Scientist: The target is an ASCH domain-containing protein from Bacteria candidate phyla: MTERRPQLKFLKDQVGFVLDGKKTLEPRPRSHQWIDRLSDAEEIELTYGPRFAAPKVFARAKIEGIEVRPFDTVTQKDLEQISRGWEDKTPEEFAQVHNEWYAKELAKGYPVVWVYFKVLETFED

The starting design is this 81-residue minibinder: MEEELRAHLRGLPRLWDRHPAARDRVRNLQRRIRRFLARVERERGQRLSAGTRRRAARKARVLSGHFHWIVYQIEQAEAAQ

A model of the two together, with the target as the first chain:
């Protein structure tokens, strides 16, 4: 039985940065089970779409690396790979915004996983 | 990073006492590290592909990350006291 690839869902404005090859890193709070599944996978599906609709896969990507570490550990080099304008901000700004944005997930004890990826294939609009 | 994970395995019981709310996470991580190290022992001396070595290194890095995450949570909880 073929193991199903994990998925990451992006906001629509992030899709262009991913397809252009500018965005190659995404940090997210996730359960340890999700992270373990990711660590066994070679590829990840990148999706977008409205909250209550089936996600649309826009790309298939190779997982280049996985780290587990707080938002507070973000570096300027990380911001260059996260893209979306964060390359022009400071690590302190990024950490503050993301710790606030994900406060509920972090309060549940979800670690932050940092997924490094490289797009292999894109799919039709 | 076998040696790093063995050191983490030795350190995990100390975290057990520092933050009782993290005990399930500590126990779970102990089990996962032991399973990974058992795999390393079975594969010792075998010729492994570059891909297999890369995935093993990735798994080791993730397990080490979870150890540091538990320490981070304990430090956050202690700072709030």

Where do they meet?

Colleague: The target offers a helix bearing His32, Ile35, Asp36, Ser39 and Asp40, followed by Glu42 in a loop. Alongside are a strand from Ile63 to Arg69 and loops holding Pro70 and Pro111. The binder lays its third helix across this partly acidic, partly nonpolar surface, with help from its second. All structures and outcomes here are computed, not measured.

Scientist: The first round mutates the binder's histidine 66 to phenylalanine and glutamine 73 to methionine, both in helix three. What happens?

Colleague: Computed binding goes up, making this the current lead. Phe66 keeps the histidine's contacts with the target's His32, Ile35 and Val68 and adds Pro111. Met73 rests on the target's Gly109, which glutamine only grazed. Both plausibly improve nonpolar packing, though their shares can't be separated.

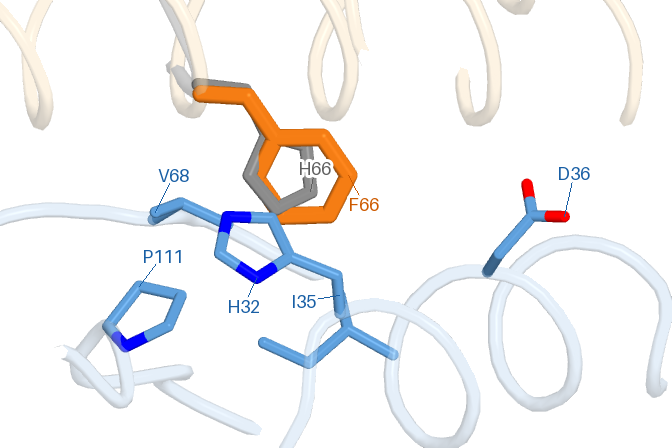
Histidine 66 to phenylalanine near the target's His32, Ile35, Val68 and Pro111, with the old side chain gray, the new one orange and target residues blue. In every panel, a dashed line is a polar contact in that particular model; the description keeps to bonds found in a majority of the models.

Scientist: Next, proline 13 to glycine in helix one, with arginine 61 to tyrosine in helix three?

Colleague: The predicted effect is positive, and both mutations join the current lead. Tyr61 lays its ring against the target's Glu67, which arginine hardly reached. Position 13 has no stable target contact either way, so contacts can't reveal its contribution.

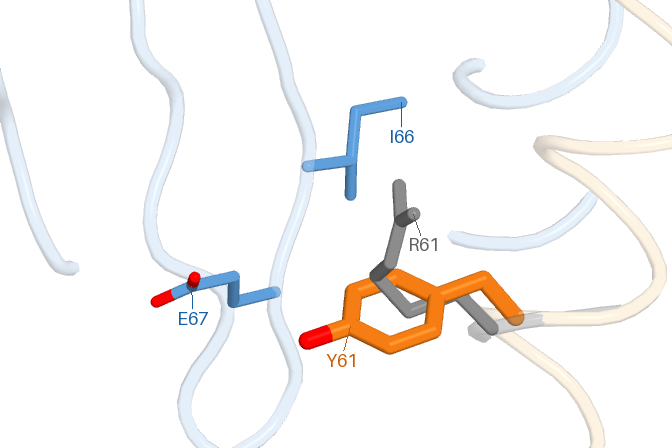
Arginine 61 to tyrosine beside the target's Ile66 and Glu67.

Scientist: What about glycine 51 to histidine in helix three, plus phenylalanine 66 to glutamine?

Colleague: That scores below the current lead. His51 gains a hydrogen bond to the target's Glu42, but Gln66 keeps only Val68 of the ring's target partners. A polar amide probably covers that patch poorly. The binder's Arg54 also loses its salt bridge to Glu42.

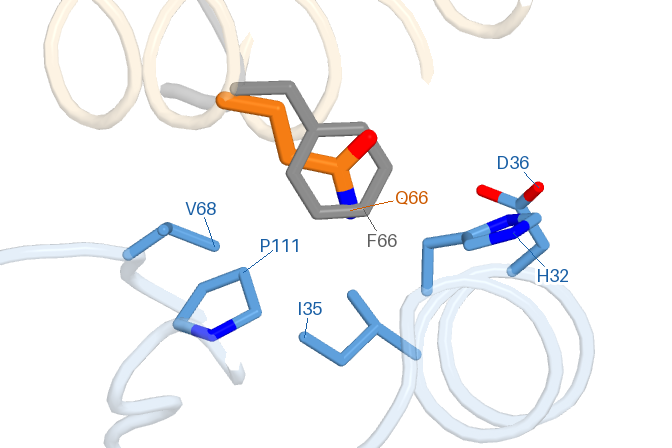
Phenylalanine 66 to glutamine near the target's His32, Ile35, Val68 and Pro111.

Scientist: And arginine 58 to serine with valine 62 to tyrosine, a turn apart in helix three?

Colleague: Computed binding goes down sharply. Arg58 had hydrogen-bonded to the target's backbone at Ala41 and Ile63, while Val62 sat against its Ile35 and Ile66. Lost reach and added bulk could both matter, but the mutant can't be placed reliably enough to tell.

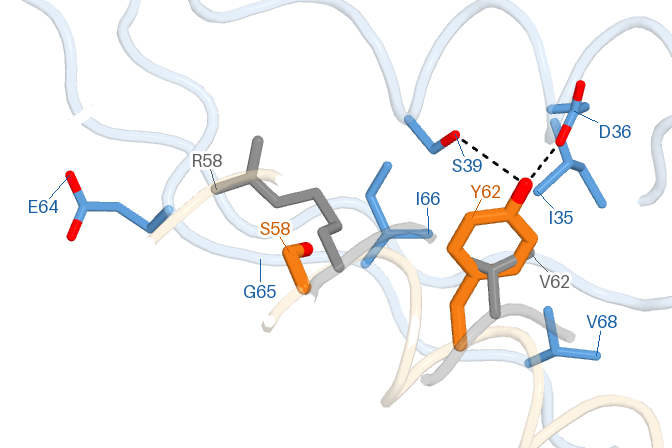
Valine 62 to tyrosine and arginine 58 to serine near the target's Ile35, Ser39 and Ile66.

Scientist: How do lysine 59 to glutamate and tyrosine 61 to isoleucine fare?

Colleague: The predicted effect is strongly negative. Lys59 formed salt bridges with the target's Asp36 and Asp40 and a hydrogen bond with Ser39. Glutamate loses them all and is presumably repelled by those acids. Ile61 also gives up the packing on the target's Glu67.

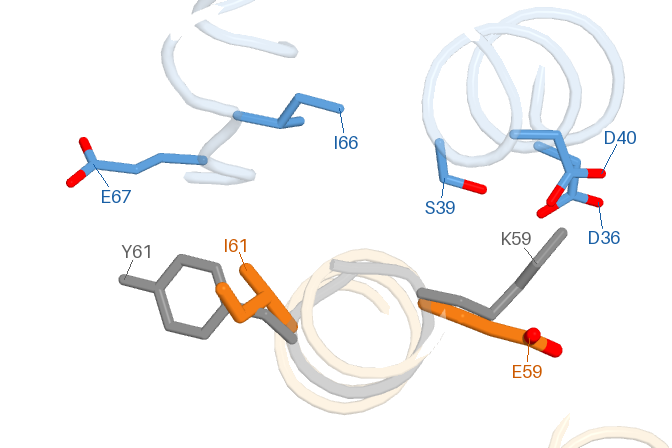
Lysine 59 to glutamate and tyrosine 61 to isoleucine near the target's Asp36, Asp40 and Glu67.

Scientist: Then arginine 32 to phenylalanine in helix two, and tryptophan 69 to leucine in helix three?

Colleague: They score far below the current lead. Trp69 spread over the target's Val68, Arg69, Pro70, Leu106, Tyr110, Pro111 and Val112. Leucine, apparently too small, reaches only Pro111. Phe32 leans on the target's His32 and Asp36 but cannot replace arginine's salt bridge to Asp36.

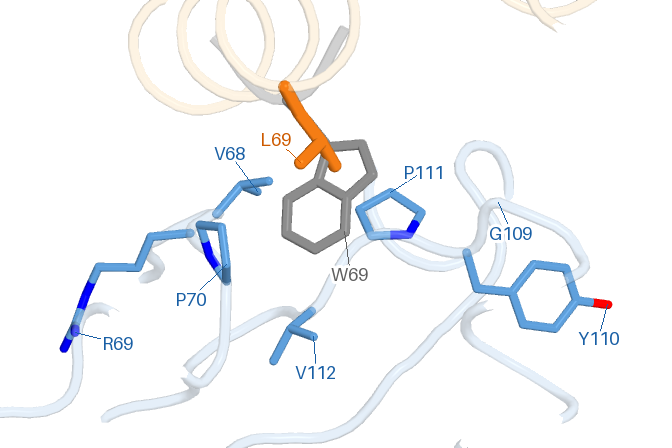
Tryptophan 69 to leucine near the target's Pro70, Tyr110, Pro111 and Val112.

Scientist: Suppose arginine 55 goes to lysine and glycine 65 to aspartate, both in helix three.

Colleague: Computed binding goes down. Lys55 still touches the target's Glu42 but loses the salt bridge, along with contact to Asp40, so charge alone may not suffice. Asp65 gains a hydrogen bond to the backbone of the target's Val68, while the binder's Tyr61 and Val62 lose some packing.

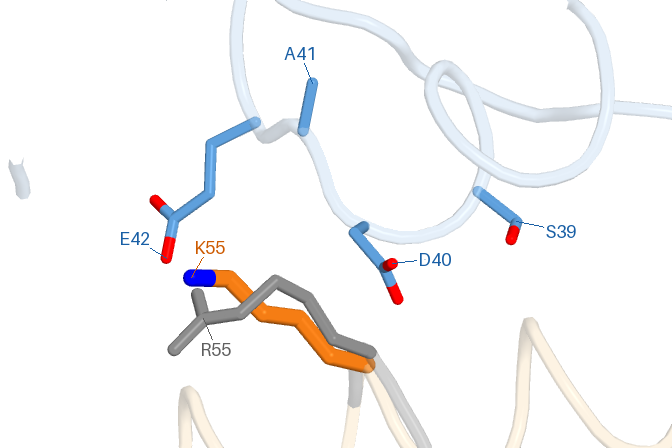
Arginine 55 to lysine beside the target's Asp40 and Glu42.

Scientist: What comes of arginine 32 to proline and, in helix three, tyrosine 72 to glutamate?

Colleague: The design scores well below the current lead. Neither new residue holds on to the target. Gone are Arg32's salt bridge to the target's Asp36, and Tyr72's packing on Pro70 and hydrogen bond to Asp72. Proline may also distort the binder's helix.

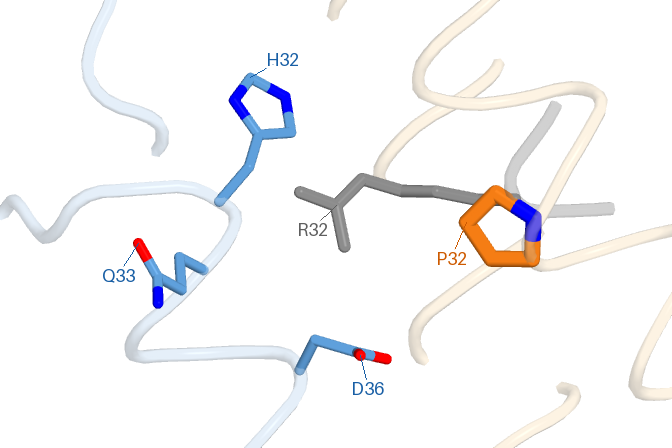
Arginine 32 to proline near the target's His32, Gln33 and Asp36.

Scientist: And tyrosine 61 to tryptophan with tyrosine 72 to phenylalanine?

Colleague: The predicted effect is negative. Trp61 makes no lasting contact where tyrosine lay on the target's Glu67. Phe72 stays on the target's Pro70 but lacks the hydroxyl that bonded to Asp72. Aromatic rings seem not to be freely interchangeable here.

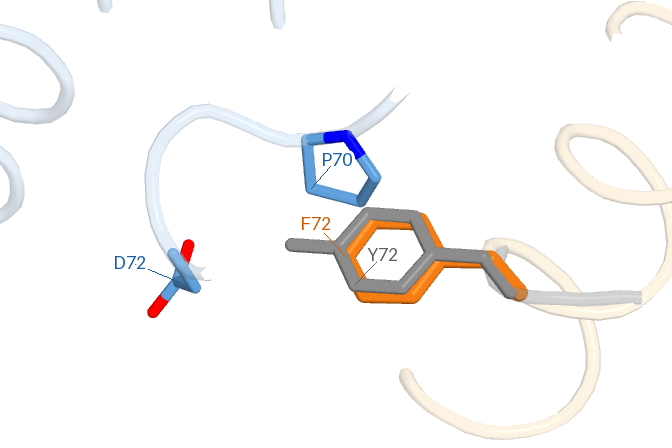
Tyrosine 72 to phenylalanine beside the target's Pro70 and Asp72.

Scientist: Now valine 62 to phenylalanine and glycine 65 to lysine?

Colleague: Computed binding goes down steeply. Phe62 touches more of the target, adding Ser39 and Val68, and Lys65 also meets Val68. Yet the binder's Arg58 loses its hydrogen bond to the target's Ile63, and Phe66 slips off Val68. The added bulk may be displacing neighbors.

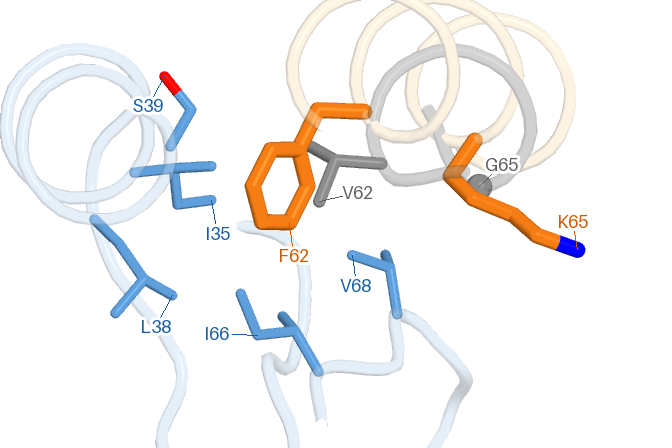
Valine 62 to phenylalanine and glycine 65 to lysine near the target's Ile35, Ser39, Ile66 and Val68.

Scientist: Where do phenylalanine 66 to lysine and tryptophan 69 to phenylalanine land?

Colleague: Far below the current lead in predicted binding. Lys66 bonds to the target's His32 and Asp36 but leaves Pro111, and the binder's Lys59 loses its own bridge to Asp36. Phe69 no longer reaches the target's Leu106 or Tyr110. The new polar contacts probably can't repay the lost ring surface.

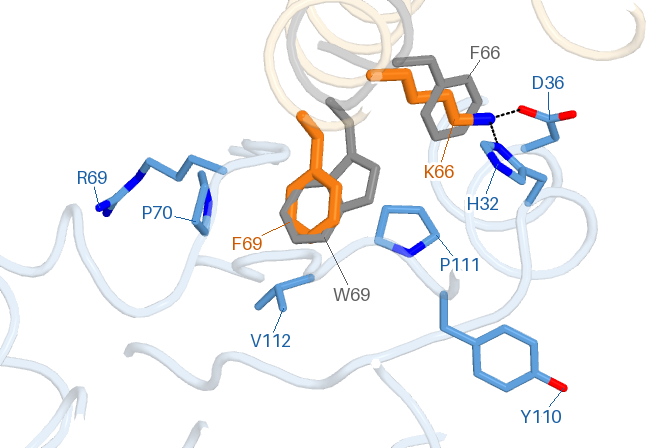
Tryptophan 69 to phenylalanine and phenylalanine 66 to lysine near the target's His32, Asp36, Tyr110 and Pro111.

Scientist: What about lysine 59 to serine, with phenylalanine 66 to histidine?

Colleague: The predicted effect is large and negative. His66 keeps the same target partners as phenylalanine, whereas Ser59, short and neutral, only brushes the target's Ser39 and Asp40. The missing salt bridges are the likelier cause, though histidine's polarity could contribute.

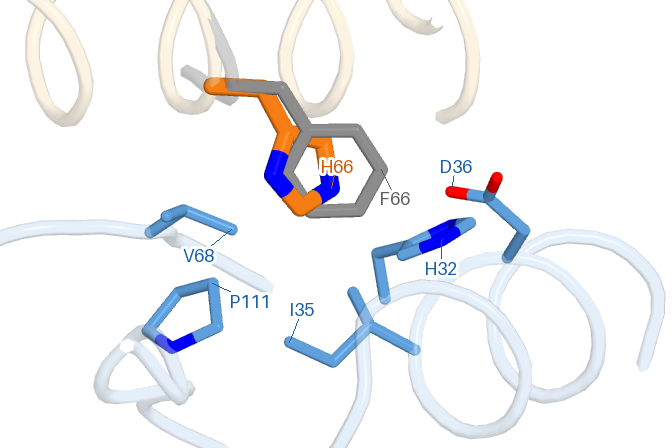
Phenylalanine 66 to histidine near the target's His32, Ile35, Val68 and Pro111.

Scientist: Next, arginine 32 to serine and arginine 58 to tyrosine?

Colleague: Computed binding goes down a long way. Ser32 loses the bridge to the target's Asp36. Tyr58 looks well placed, lying along the target's strand and bonding to the backbone of Ile63 and Glu64, though no longer Ala41. Removing two positive charges near an acidic surface may outweigh that fit.

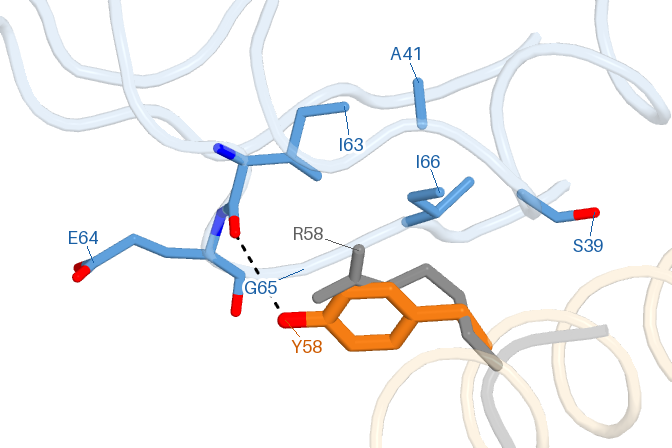
Arginine 58 to tyrosine near the target's Ser39, Ile63, Glu64 and Ile66.

Scientist: And arginine 32 to isoleucine with arginine 58 to valine?

Colleague: This pair scores far below the current lead. Ile32 finds no steady partner. Val58 still touches the target's Ser39 and Ile66, but its side chain cannot donate hydrogen bonds to the backbone, which suggests packing alone is insufficient.

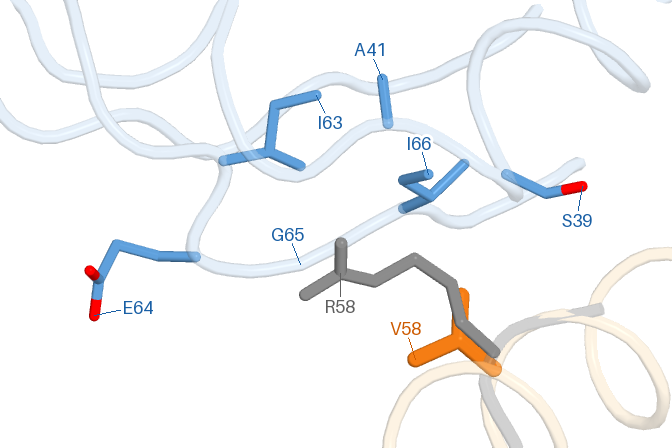
Arginine 58 to valine near the target's Ser39, Ala41, Ile63 and Ile66.

Scientist: How about asparagine 28 to aspartate in helix two, with glycine 65 to lysine?

Colleague: Computed binding goes up, and this becomes the current lead. Asp28 hydrogen-bonds to the target's His32, a contact asparagine had lost since the start. Lys65 lies against the target's Val68, which glycine scarcely touched. The binder's Arg39 gains a bridge to the target's Asp40, although Arg58 and Val62 shed some packing. Since Lys65 is tolerated here, Phe62 was probably the trouble in their earlier pairing.

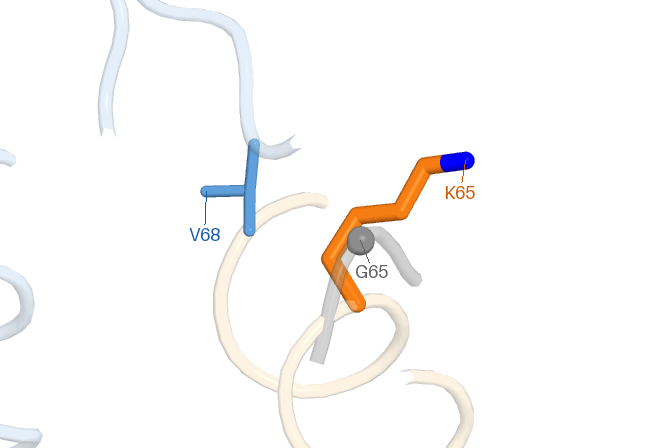
Glycine 65 to lysine beside the target's Val68.

Scientist: Then arginine 55 to lysine with phenylalanine 66 to tyrosine?

Colleague: The predicted effect is heavily negative. Lys55 again fails to bridge to the target's Glu42. Tyr66 keeps the target's His32 but loses Ile35 and Pro111, perhaps because its hydroxyl suits that nonpolar patch poorly. The binder's Asp28 also trades the target's His32 for Gln33.

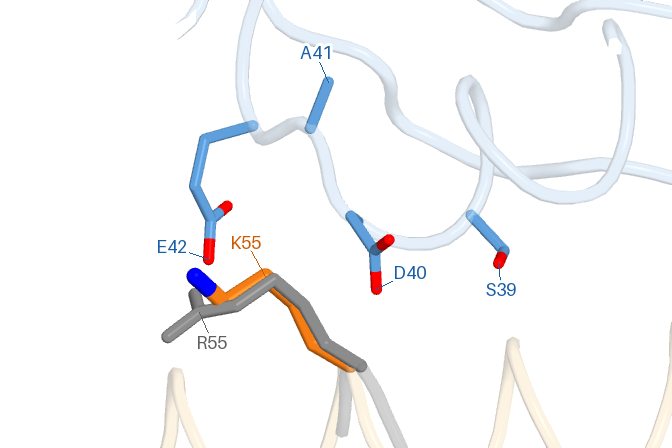
Arginine 55 to lysine next to the target's Asp40 and Glu42.

Scientist: What of arginine 32 to tyrosine and arginine 58 to glycine?

Colleague: They score far below the current lead. These arginines had bonded to the target's Asp36 and the backbone of its Ile63, and glycine may also loosen the helix. The prediction yields no trustworthy arrangement, so the new contacts are unknown.

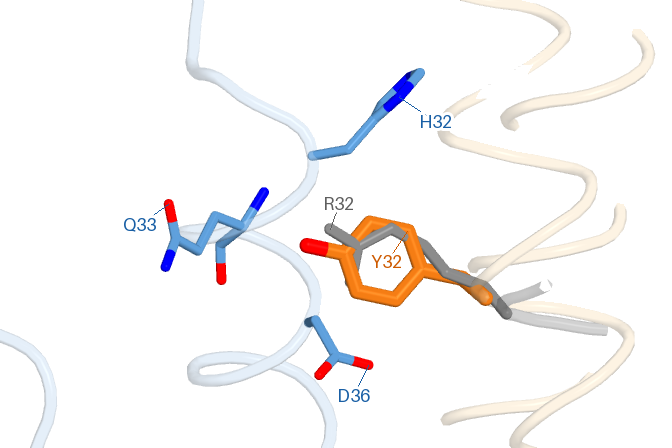
Arginine 32 to tyrosine near the target's His32, Gln33 and Asp36.

Scientist: And arginine 39 to proline in helix two, with lysine 59 to glutamine?

Colleague: Computed binding goes down greatly. Pro39 loses the bridge to the target's Asp40 and may bend the helix. Gln59 hydrogen-bonds to Asp40 but, being neutral, forms neither of lysine's salt bridges. Positive charge again appears to matter.

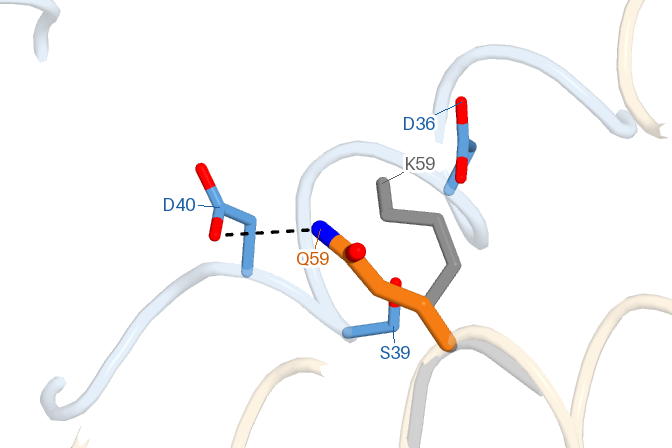
Lysine 59 to glutamine near the target's Asp36, Ser39 and Asp40.

Scientist: Which design comes out best overall?

Colleague: The one carrying Gly13, Asp28, Tyr61, Lys65, Phe66 and Met73. Its predicted binding is far above the start's, and its interface is modelled with confidence. Its sequence is: MEEELRAHLRGLGRLWDRHPAARDRVRDLQRRIRRFLARVERERGQRLSAGTRRRAARKAYVLSKFFHWIVYMIEQAEAAQ

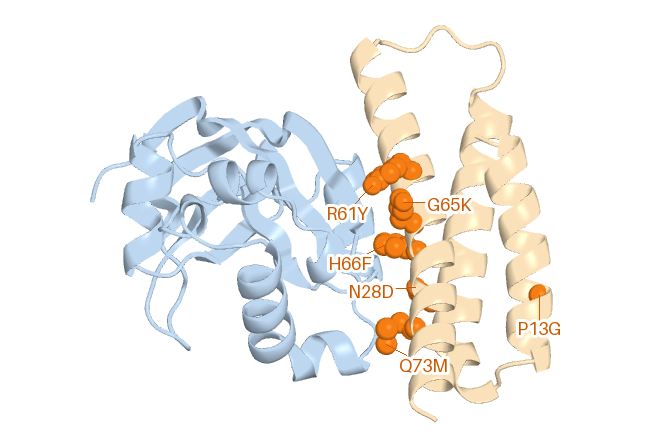
The final complex, with the target pale blue, the binder pale orange and side chains that differ from the start as orange spheres.

Scientist: So what does this target want from a binder?

Colleague: Mutations came in pairs, so individual preferences are inferences. The predictions favor long, positive side chains facing the target's Asp36, Asp40 and Glu42: the binder's Lys59, Arg32 and Arg55, supported by Arg35, Arg39 and Arg54. They also favor the binder's Arg58 reaching the target's backbone at Ile63, and Asp28 bonding to the target's His32.

On the nonpolar side, they favor the binder's broad Trp69 over the target's Pro70, Pro111 and Val112, with Phe66 and a compact Val62 against its Ile35. Around these, the binder's Tyr61, Lys65, Tyr72 and Met73 cover the target's Glu67, Val68, Pro70 and Gly109, respectively.

They disfavor removing the binder's positive charges, shrinking position 69, putting a large ring at 62 or a polar group at 66, and placing proline in helix two. Extra contacts seldom help predicted binding when established ones are lost along the way.